The target is a DUF3786 domain-containing protein from Eubacterium limosum, with the sequence: MDLADETPVSDAFVPFADQQEGLLRGTKFDHTAAQALRAFLTGRRPEQVKAALQKLDAAFVPSNADLCAVLPFLPCYPIALKIWFDDEEFPPEGKLLLSKSASHYLTIEDAVVAGEFILRELETAFVS

The starting design is a 92-residue minibinder: GEERRRRLEARLREIDEEYRRKSLELIDIHFSGPKGYPPTSAETKAFKAKLIAIMLRKNRERMSVERKLTFSFEAYRRMEEANRALEAELLQ

This is the structural model for those sequences.
């Protein structure tokens, strides 16, 4: 009966698939991002991942994930990253999420570009 | 008629495709440095300014085509607000 997963993730962040014009393209990018994030997270300790996010000026926020960070891309378009680290039965998982208000300013093409940039920043932050 | 509509819709796709190509190229160039040498803060700021410039060009081109298909005051207002936000970011 414990509902620990009821800890709210901000309603302000949604999957790329929820962007209005982006059902197909957003769904594809959600999948691509998840695959890239799993590769990024595999074999890395939680403290290493958190340190990389700190290099990117992440703001860490409460959520039902093991770690949730808000990353600045543009002031009008923050991106959230939710992370579940691996356990004995499951590989790690990560998700990039859009600011819900971002559709007011950006199209799905803009959102995908922002997501691609963040994924490349993550790769670079860990390597350096 | 339908042929004119089809051509305008194709133009929108061309605009979006060119934007996607240019933006991904900018990303590739930005991250093309030697391994272990991430982009600097100054390089990242310059990258974001270039990206905003092509976002604004794409938005203006789309607005021009969309006016010929149908006009929506709300859609026009939203895009103007988006452009103002992007322009403000350039001025930081």
């Amino acid at each position: 009966m414990d509902l620990a997963d009821e800890t709210p993730v901000s309603d302000a962040f949604v999957p790329f698939a929820d962007q209005q014009e982006g059902l197909l393209r957003g769904t594809k990018f959600d999948h691509t991002a998840a695959q890239a994030l799993r590769a990024f997270l595999t074999g890395r300790r939680p403290e290493q991942v958190k340190a990389a996010l700190q290099k990117l000026d992440a703001a860490f926020v409460p959520s039902n994930a093991d770690l949730c960070a808000v990353l600045p891309f543009l002031p009008c378009y923050p991106i959230a990253l939710k992370i579940w680290f691996d356990d004995e039965e499951f590989p790690p998982e990560g998700k990039l999420l859009l600011s819900k208000s971002a559709s007011h300013y950006l199209t799905i093409e803009d959102a995908v570009v922002a997501g691609e940039f963040i994924l490349r920043e993550l790769e670079t932050a860990f390597v350096s | 008629g339908e042929e004119r509509r089809r051509r305008l819709e194709a133009r929108l796709r061309e605009i979006d495709e060119e934007y996607r190509r240019k933006s991904l190229e900018l990303i590739d160039i930005h991250f093309s440095g030697p391994k272990g040498y991430p982009p600097t803060s100054a390089e990242t700021k310059a990258f974001k300014a270039k990206l905003i410039a092509i976002m604004l060009r794409k938005n203006r081109e789309r607005m021009s085509v969309e006016r010929k298909l149908t006009f929506s005051f709300e859609a026009y207002r939203r895009m103007e607000e988006a452009n103002r936000a992007l322009e403000a970011e350039l001025l930081q």

The site is largely a helical face of the target, where hydrophobic V113 and F117 lie among charged E109, D110, E116, R120 and E121, beside strand residues F73 and L74. The binder lays its first helix along this face and reaches the strand with its second, while its third touches the margin. All structures and binding outcomes described here are computed, not measured. Each round changes the incumbent, the best design up to that point.

## Round 1: positions 47 and 89

Changing F to P at position 47 and E to A at position 89 is predicted to weaken binding greatly. Proline still meets target F117, but A89 gives up target P75 and only grazes L74, and the binder shifts. Proline removes an aromatic ring and tends to disrupt helices, making it the likelier cause, though the changes are not separated. Neither is kept.

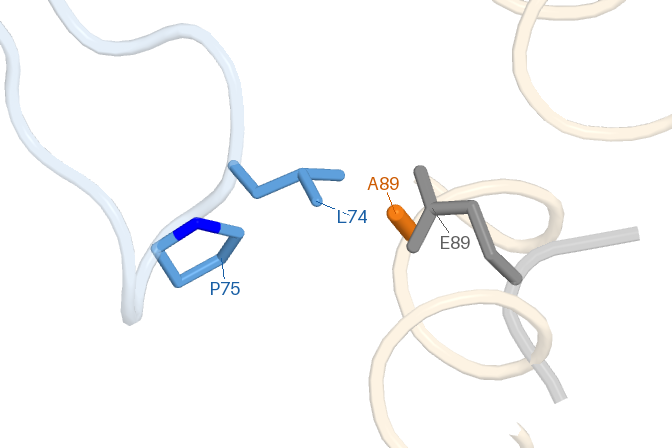
E to A at position 89 near target L74 and P75, with the old side chain in gray, the new in orange and target residues in blue. The close-ups each come from a single predicted structure, whose polar contacts are dashed; the text goes by what most predictions agree on, which may be fewer bonds.

## Round 2: position 81

E to R at position 81 is predicted to be neutral. The glutamate, in the third helix, only brushes target Y105, whereas arginine hydrogen-bonds to target T7 and the backbone of D5. Binder I52 meanwhile loses target L74, which may offset these gains. The starting design remains the incumbent.

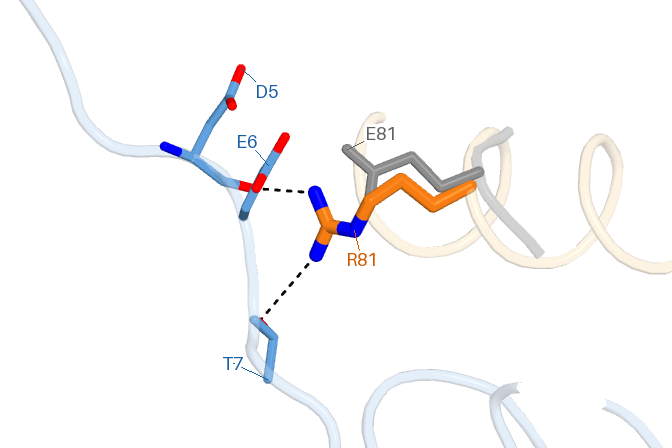
E to R at position 81 with target D5, E6 and T7, the old binder superimposed on the new pose.

## Round 3: positions 27 and 51

With I to L at position 27 and L to F at position 51, the design is a poorer predicted binder and is set aside. Both residues keep their partners, with L27 adding target E116 and F51 adding target D110. However, binder Y19 loses target E109 and D110, hydrogen bond included, suggesting that the new ring may crowd it.

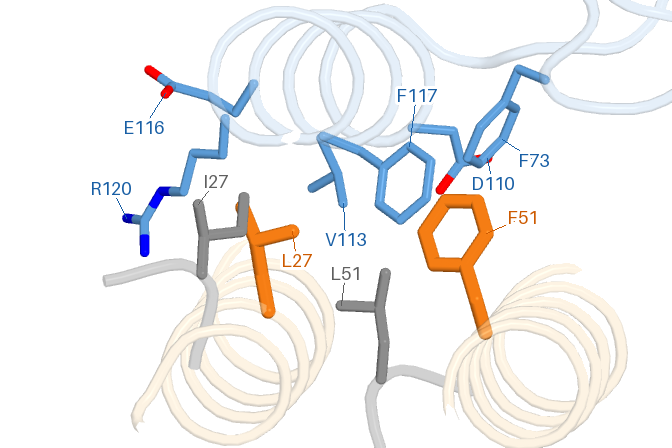
I to L at position 27 and L to F at position 51 among target F73, D110, V113, E116 and F117.

## Round 4: position 78

R to T at position 78 leaves predicted binding about the same. In the third helix, arginine scarcely reaches target H104, while the compact threonine rests against both H104 and Y105. Added packing at this margin seems to be worth little, and the change is dropped.

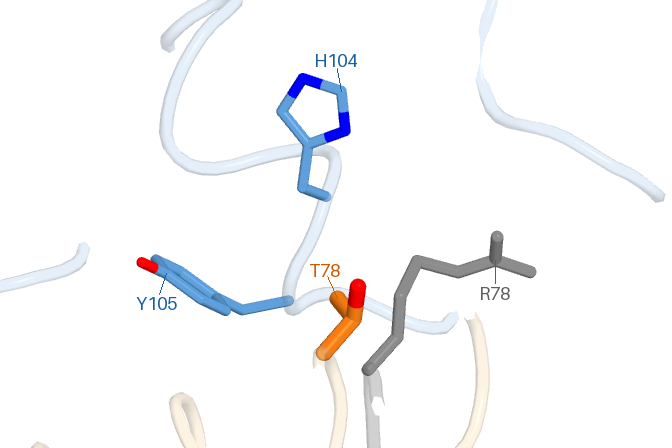
R to T at position 78 beside target H104 and Y105.

## Round 5: positions 32 and 72

S to N at position 32, together with S to A at position 72, is predicted to strengthen binding. Neither serine has a stable partner on the target. N32, in the first helix, now hydrogen-bonds to target R120, while loop residue A72 remains without one. Elsewhere, binder E17 gains a salt bridge to target R25 and binder L24 reaches target V113, although some contacts lapse, including the hydrogen bond from binder Y19. Neither change can be credited alone, and both pass into the new incumbent.

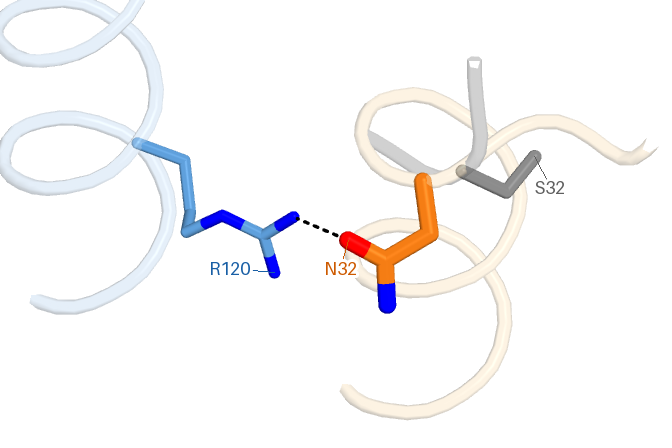
S to N at position 32 with target R120, the old binder superimposed on the new pose.

## Round 6: positions 32 and 73

Changing N to S at position 32 and F to R at binder position 73 is predicted to be neutral. The restored serine also hydrogen-bonds to target R120, so that bond does not require asparagine. Position 73, in the third helix, has no lasting target contact with either side chain. The incumbent stands.

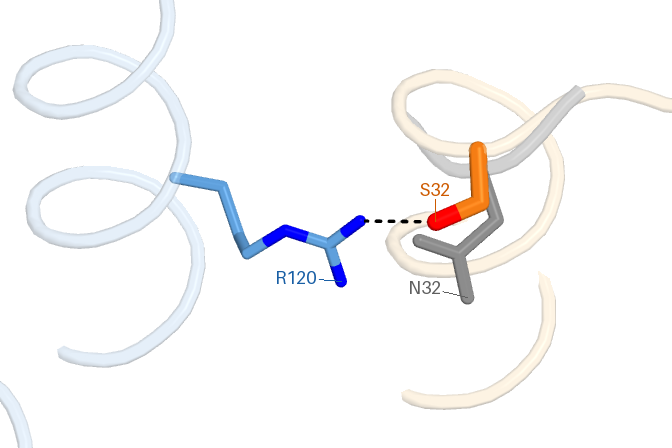
N to S at position 32 beside target R120.

## Round 7: position 47

F to L at position 47 gives a much poorer predicted binder and is discarded. The phenylalanine, in the second helix, lies against target F117; the variant cannot be placed reliably, so its contacts are unknown. Since leucine suits helices well, the loss of the broad aromatic ring is a plausible explanation, and one that also fits the earlier proline.

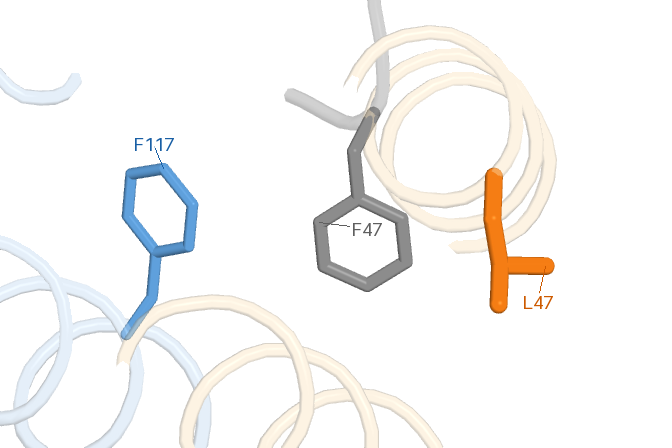
F to L at position 47 with target F117, the variant superimposed on the earlier design's pose.

## Round 8: position 17

E to Q at position 17 is predicted to be deleterious. This first-helix glutamate forms a salt bridge with target R25, which the similarly sized but uncharged glutamine only skims. The attraction apparently outweighs any repulsion from nearby target E109, and E17 stays.

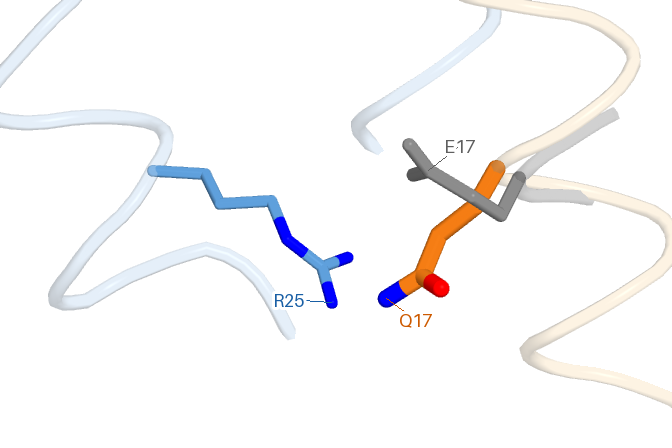
E to Q at position 17 beside target R25.

## Round 9: positions 31 and 84

Pairing F to E at position 31 with R to W at position 84 is predicted to weaken binding sharply, and neither is retained. No dependable arrangement of the complex emerges. In the incumbent, F31 covers target F117, R120 and E121, whereas R84 has no consistent partner. Replacing a ring with a negative charge near target E121 is the more probable cause, although the tryptophan may contribute.

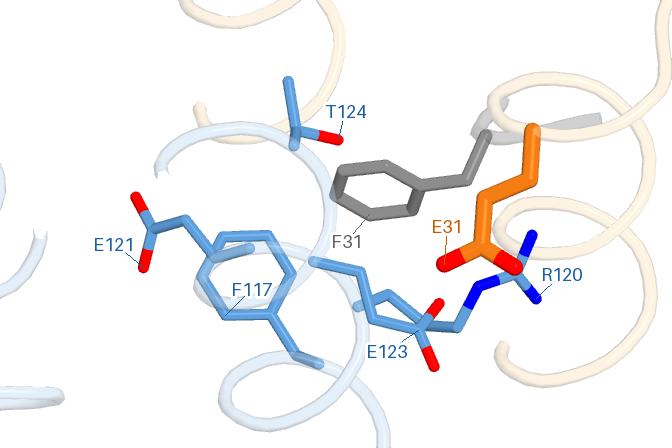
F to E at position 31 with target F117, R120, E121 and T124, the variant superimposed on the earlier design's pose.

## Round 10: position 48

K to R at position 48 makes little difference to predicted binding. From the second helix, lysine hydrogen-bonds to the backbone of target P72 and F73 and lies against F73 and F117. Arginine preserves all but the bond to P72, suggesting that either long, positive side chain serves. The incumbent keeps lysine.

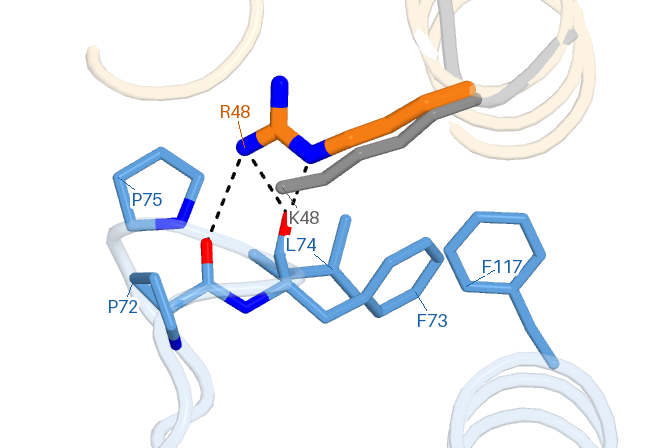
K to R at position 48 near target P72, F73, L74 and F117.

## Round 11: positions 24 and 89

L to A at position 24 and E to Q at position 89 are together predicted to be strongly deleterious, and are dropped. Leucine, in the first helix, rests on target V113 and E116, but alanine holds neither. Binder E17 also loses its salt bridge to target R25, and new contacts elsewhere do not compensate. Position 89 is off the interface before and after, which points toward the lost leucine packing.

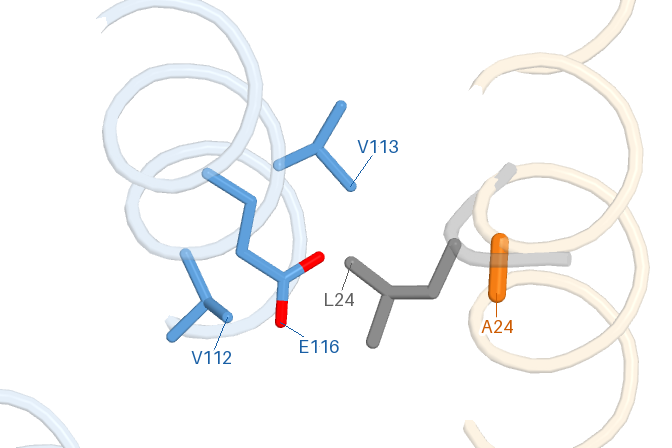
L to A at position 24 facing target V112, V113 and E116.

## Round 12: positions 24 and 82

The design with L to V at position 24 and A to S at position 82 is a far poorer predicted binder. Valine, though hydrophobic, keeps none of leucine's contacts, perhaps because it is shorter and less suited to a helix. The salt bridge from binder E17 disappears again. Position 82 engages the target in neither form, but its effect is not isolated. The incumbent is unchanged.

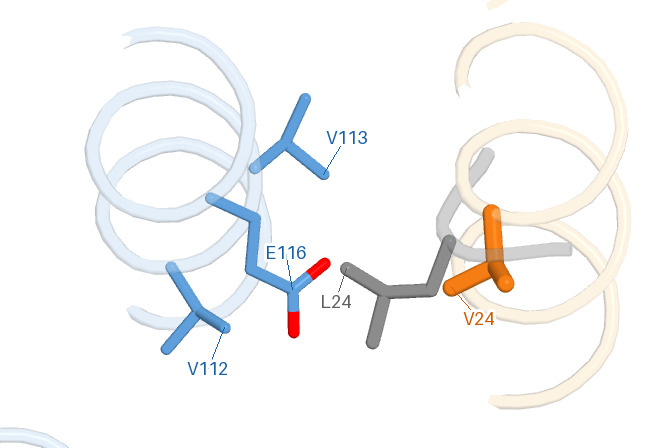
L to V at position 24 facing target V112, V113 and E116.

## Round 13: position 81

E to V at position 81 is predicted to be neutral and is not adopted. Neither side chain holds a contact with the target, consistent with a tolerant position on the third helix. Binder Y19 recovers its hydrogen bond to target D110, without evident benefit.

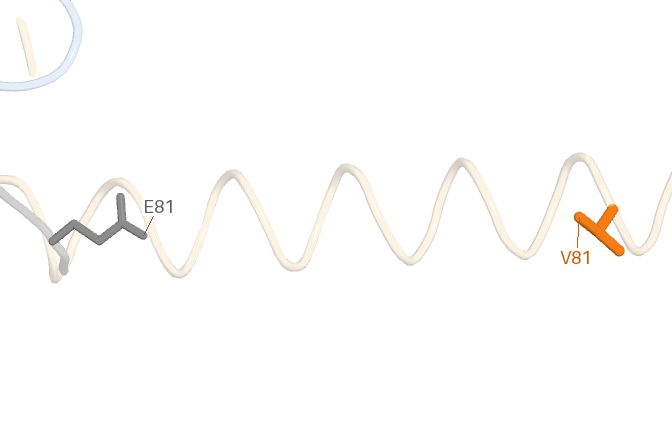
E to V at position 81, the old binder superimposed on the new pose, with no target residue near enough to draw.

## Round 14: positions 24 and 81

Changing L to E at position 24 and E to Q at position 81 is predicted to weaken binding severely. Glutamate fails to engage target V113 and E116, and the latter may repel it. Binder E17 loses target R25, and binder I27 loses target F117. Position 81 remains out of contact and has tolerated other changes, so position 24 is the likely cause. Both changes are discarded.

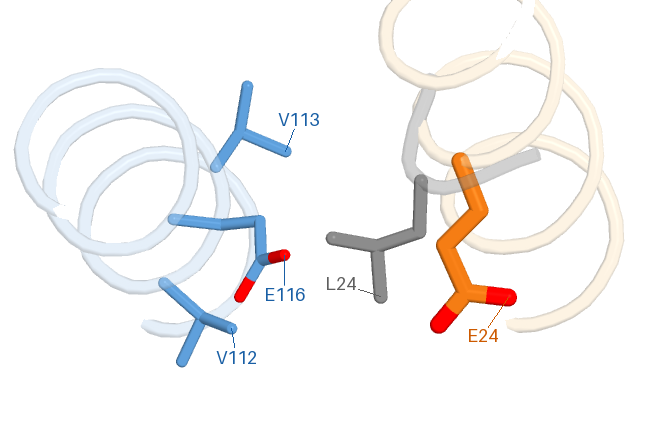
L to E at position 24 facing target V112, V113 and E116.

## Round 15: positions 16 and 55

D to N at position 16 with M to H at position 55 yields a much poorer predicted binder, and the incumbent stays. Beforehand, D16 in the first helix touches target E109 despite their like charges, and M55 in the second lies against target D110. The variant has no trustworthy placement, so contacts cannot explain the result. A rigid histidine may fit less well than flexible methionine, but either change could be responsible.

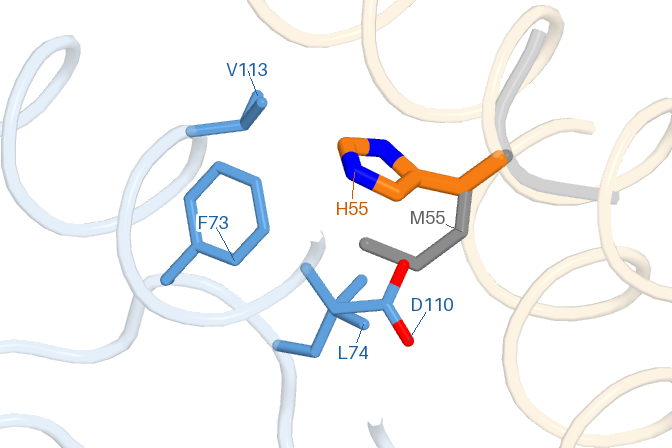
M to H at position 55 with target F73, L74, D110 and V113, the variant superimposed on the earlier design's pose.

## Round 16: position 20

R to L at position 20 is predicted to be beneficial. This first-helix arginine contacts target R25 and E109, bringing its positive charge close to that of R25. Leucine keeps both contacts and adds target V112, so the gain plausibly comes from relieved repulsion and better hydrophobic packing. Binder Y19 regains its hydrogen bond to target D110, while binder L24 loses target V113. This design becomes the incumbent.

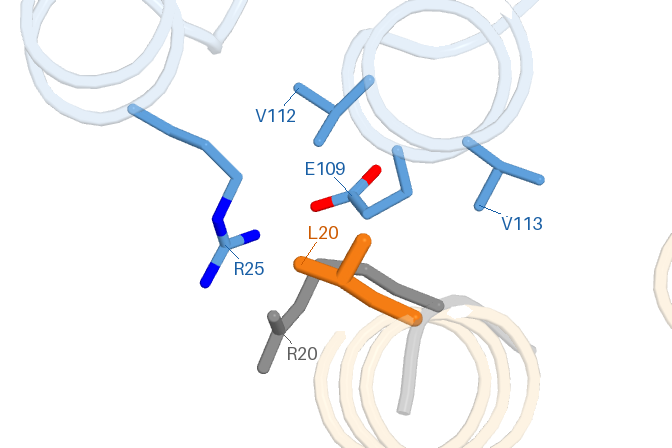
R to L at position 20 among target R25, E109, V112 and V113.

## Round 17: positions 31 and 81

F to L at position 31, combined with E to V at position 81, is predicted to weaken binding and is not kept. Leucine retains target F117, R120 and E121 but loses T124, while valine picks up target Y105. The binder shifts, bringing its Y37 onto target E121 and T124 and breaking the bond from its N32 to target R120. Because the valine alone is neutral in round 13, the missing ring is the likelier cause.

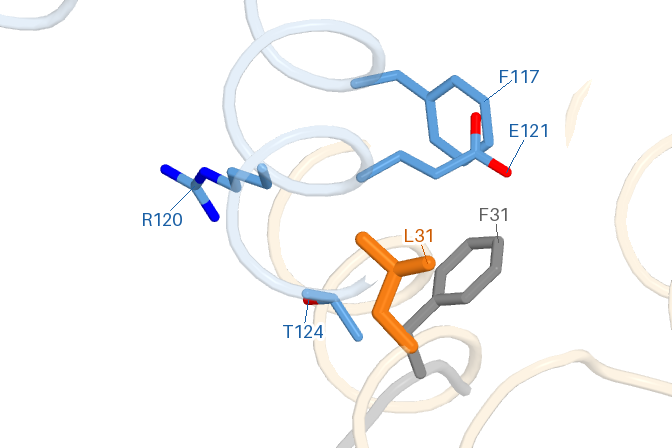
F to L at position 31 with target F117, R120, E121 and T124, the old binder superimposed on the new pose.

## Round 18: position 24

L to Q at position 24 makes a poorer predicted binder, so leucine remains. Where leucine sits against target E116, glutamine makes only glancing contact with E116 and R120. This change isolates position 24 and, with the alanine, valine and glutamate variants, suggests a need for both reach and nonpolar character.

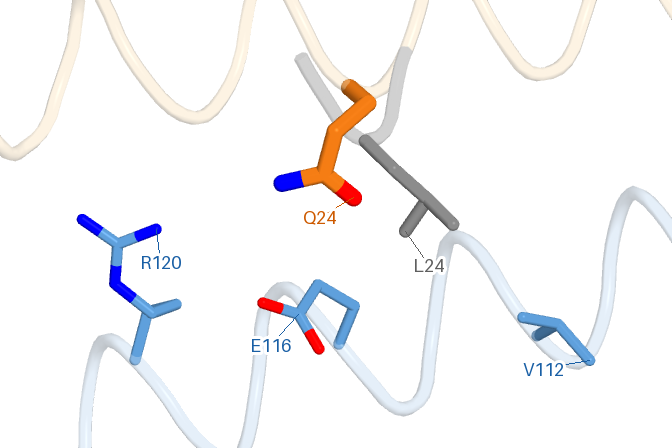
L to Q at position 24 near target V112, E116 and R120.

## The final design and what the target favors

The best design overall, from round 16, has the sequence: GEERRRRLEARLREIDEEYLRKSLELIDIHFNGPKGYPPTSAETKAFKAKLIAIMLRKNRERMSVERKLTFAFEAYRRMEEANRALEAELLQ

It is a better predicted binder than the start, with a confidently modelled interface, and carries R to L at position 20, S to N at position 32 and S to A at position 72.

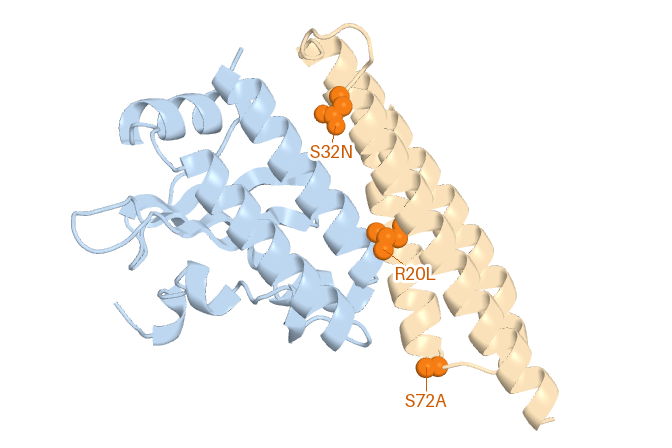
The final complex, with the target in pale blue, the binder in pale orange and side chains that differ from the start as orange spheres.

The predictions favor an interface carried by nonpolar side chains on the binder's first two helices. Leucine suits position 20, against target R25, E109 and V112, and position 24, against target E116; even charged target residues offer carbon-rich stems for packing. Phenylalanine is preferred at positions 31 and 47, both meeting target F117, with the cleaner evidence at 47.

Around this core, the predictions favor a negative charge at position 17 opposite target R25, and accept lysine or arginine at 48 to bond with the target strand's backbone. Asparagine or serine at 32 can reach target R120. Binder D28 and K58 form salt bridges with target R120 and D110, respectively, and binder Y19 also bonds to D110, but these positions are untested.

The changes to avoid, by these predictions, are short or polar side chains at 24, loss of either aromatic ring at 31 or 47, a return to arginine at 20 and removal of the charge at 17. The paired changes at 27 and 51, and at 16 and 55, are also disfavored, while new contacts from positions 78 and 81 on the third helix bring no clear predicted gain.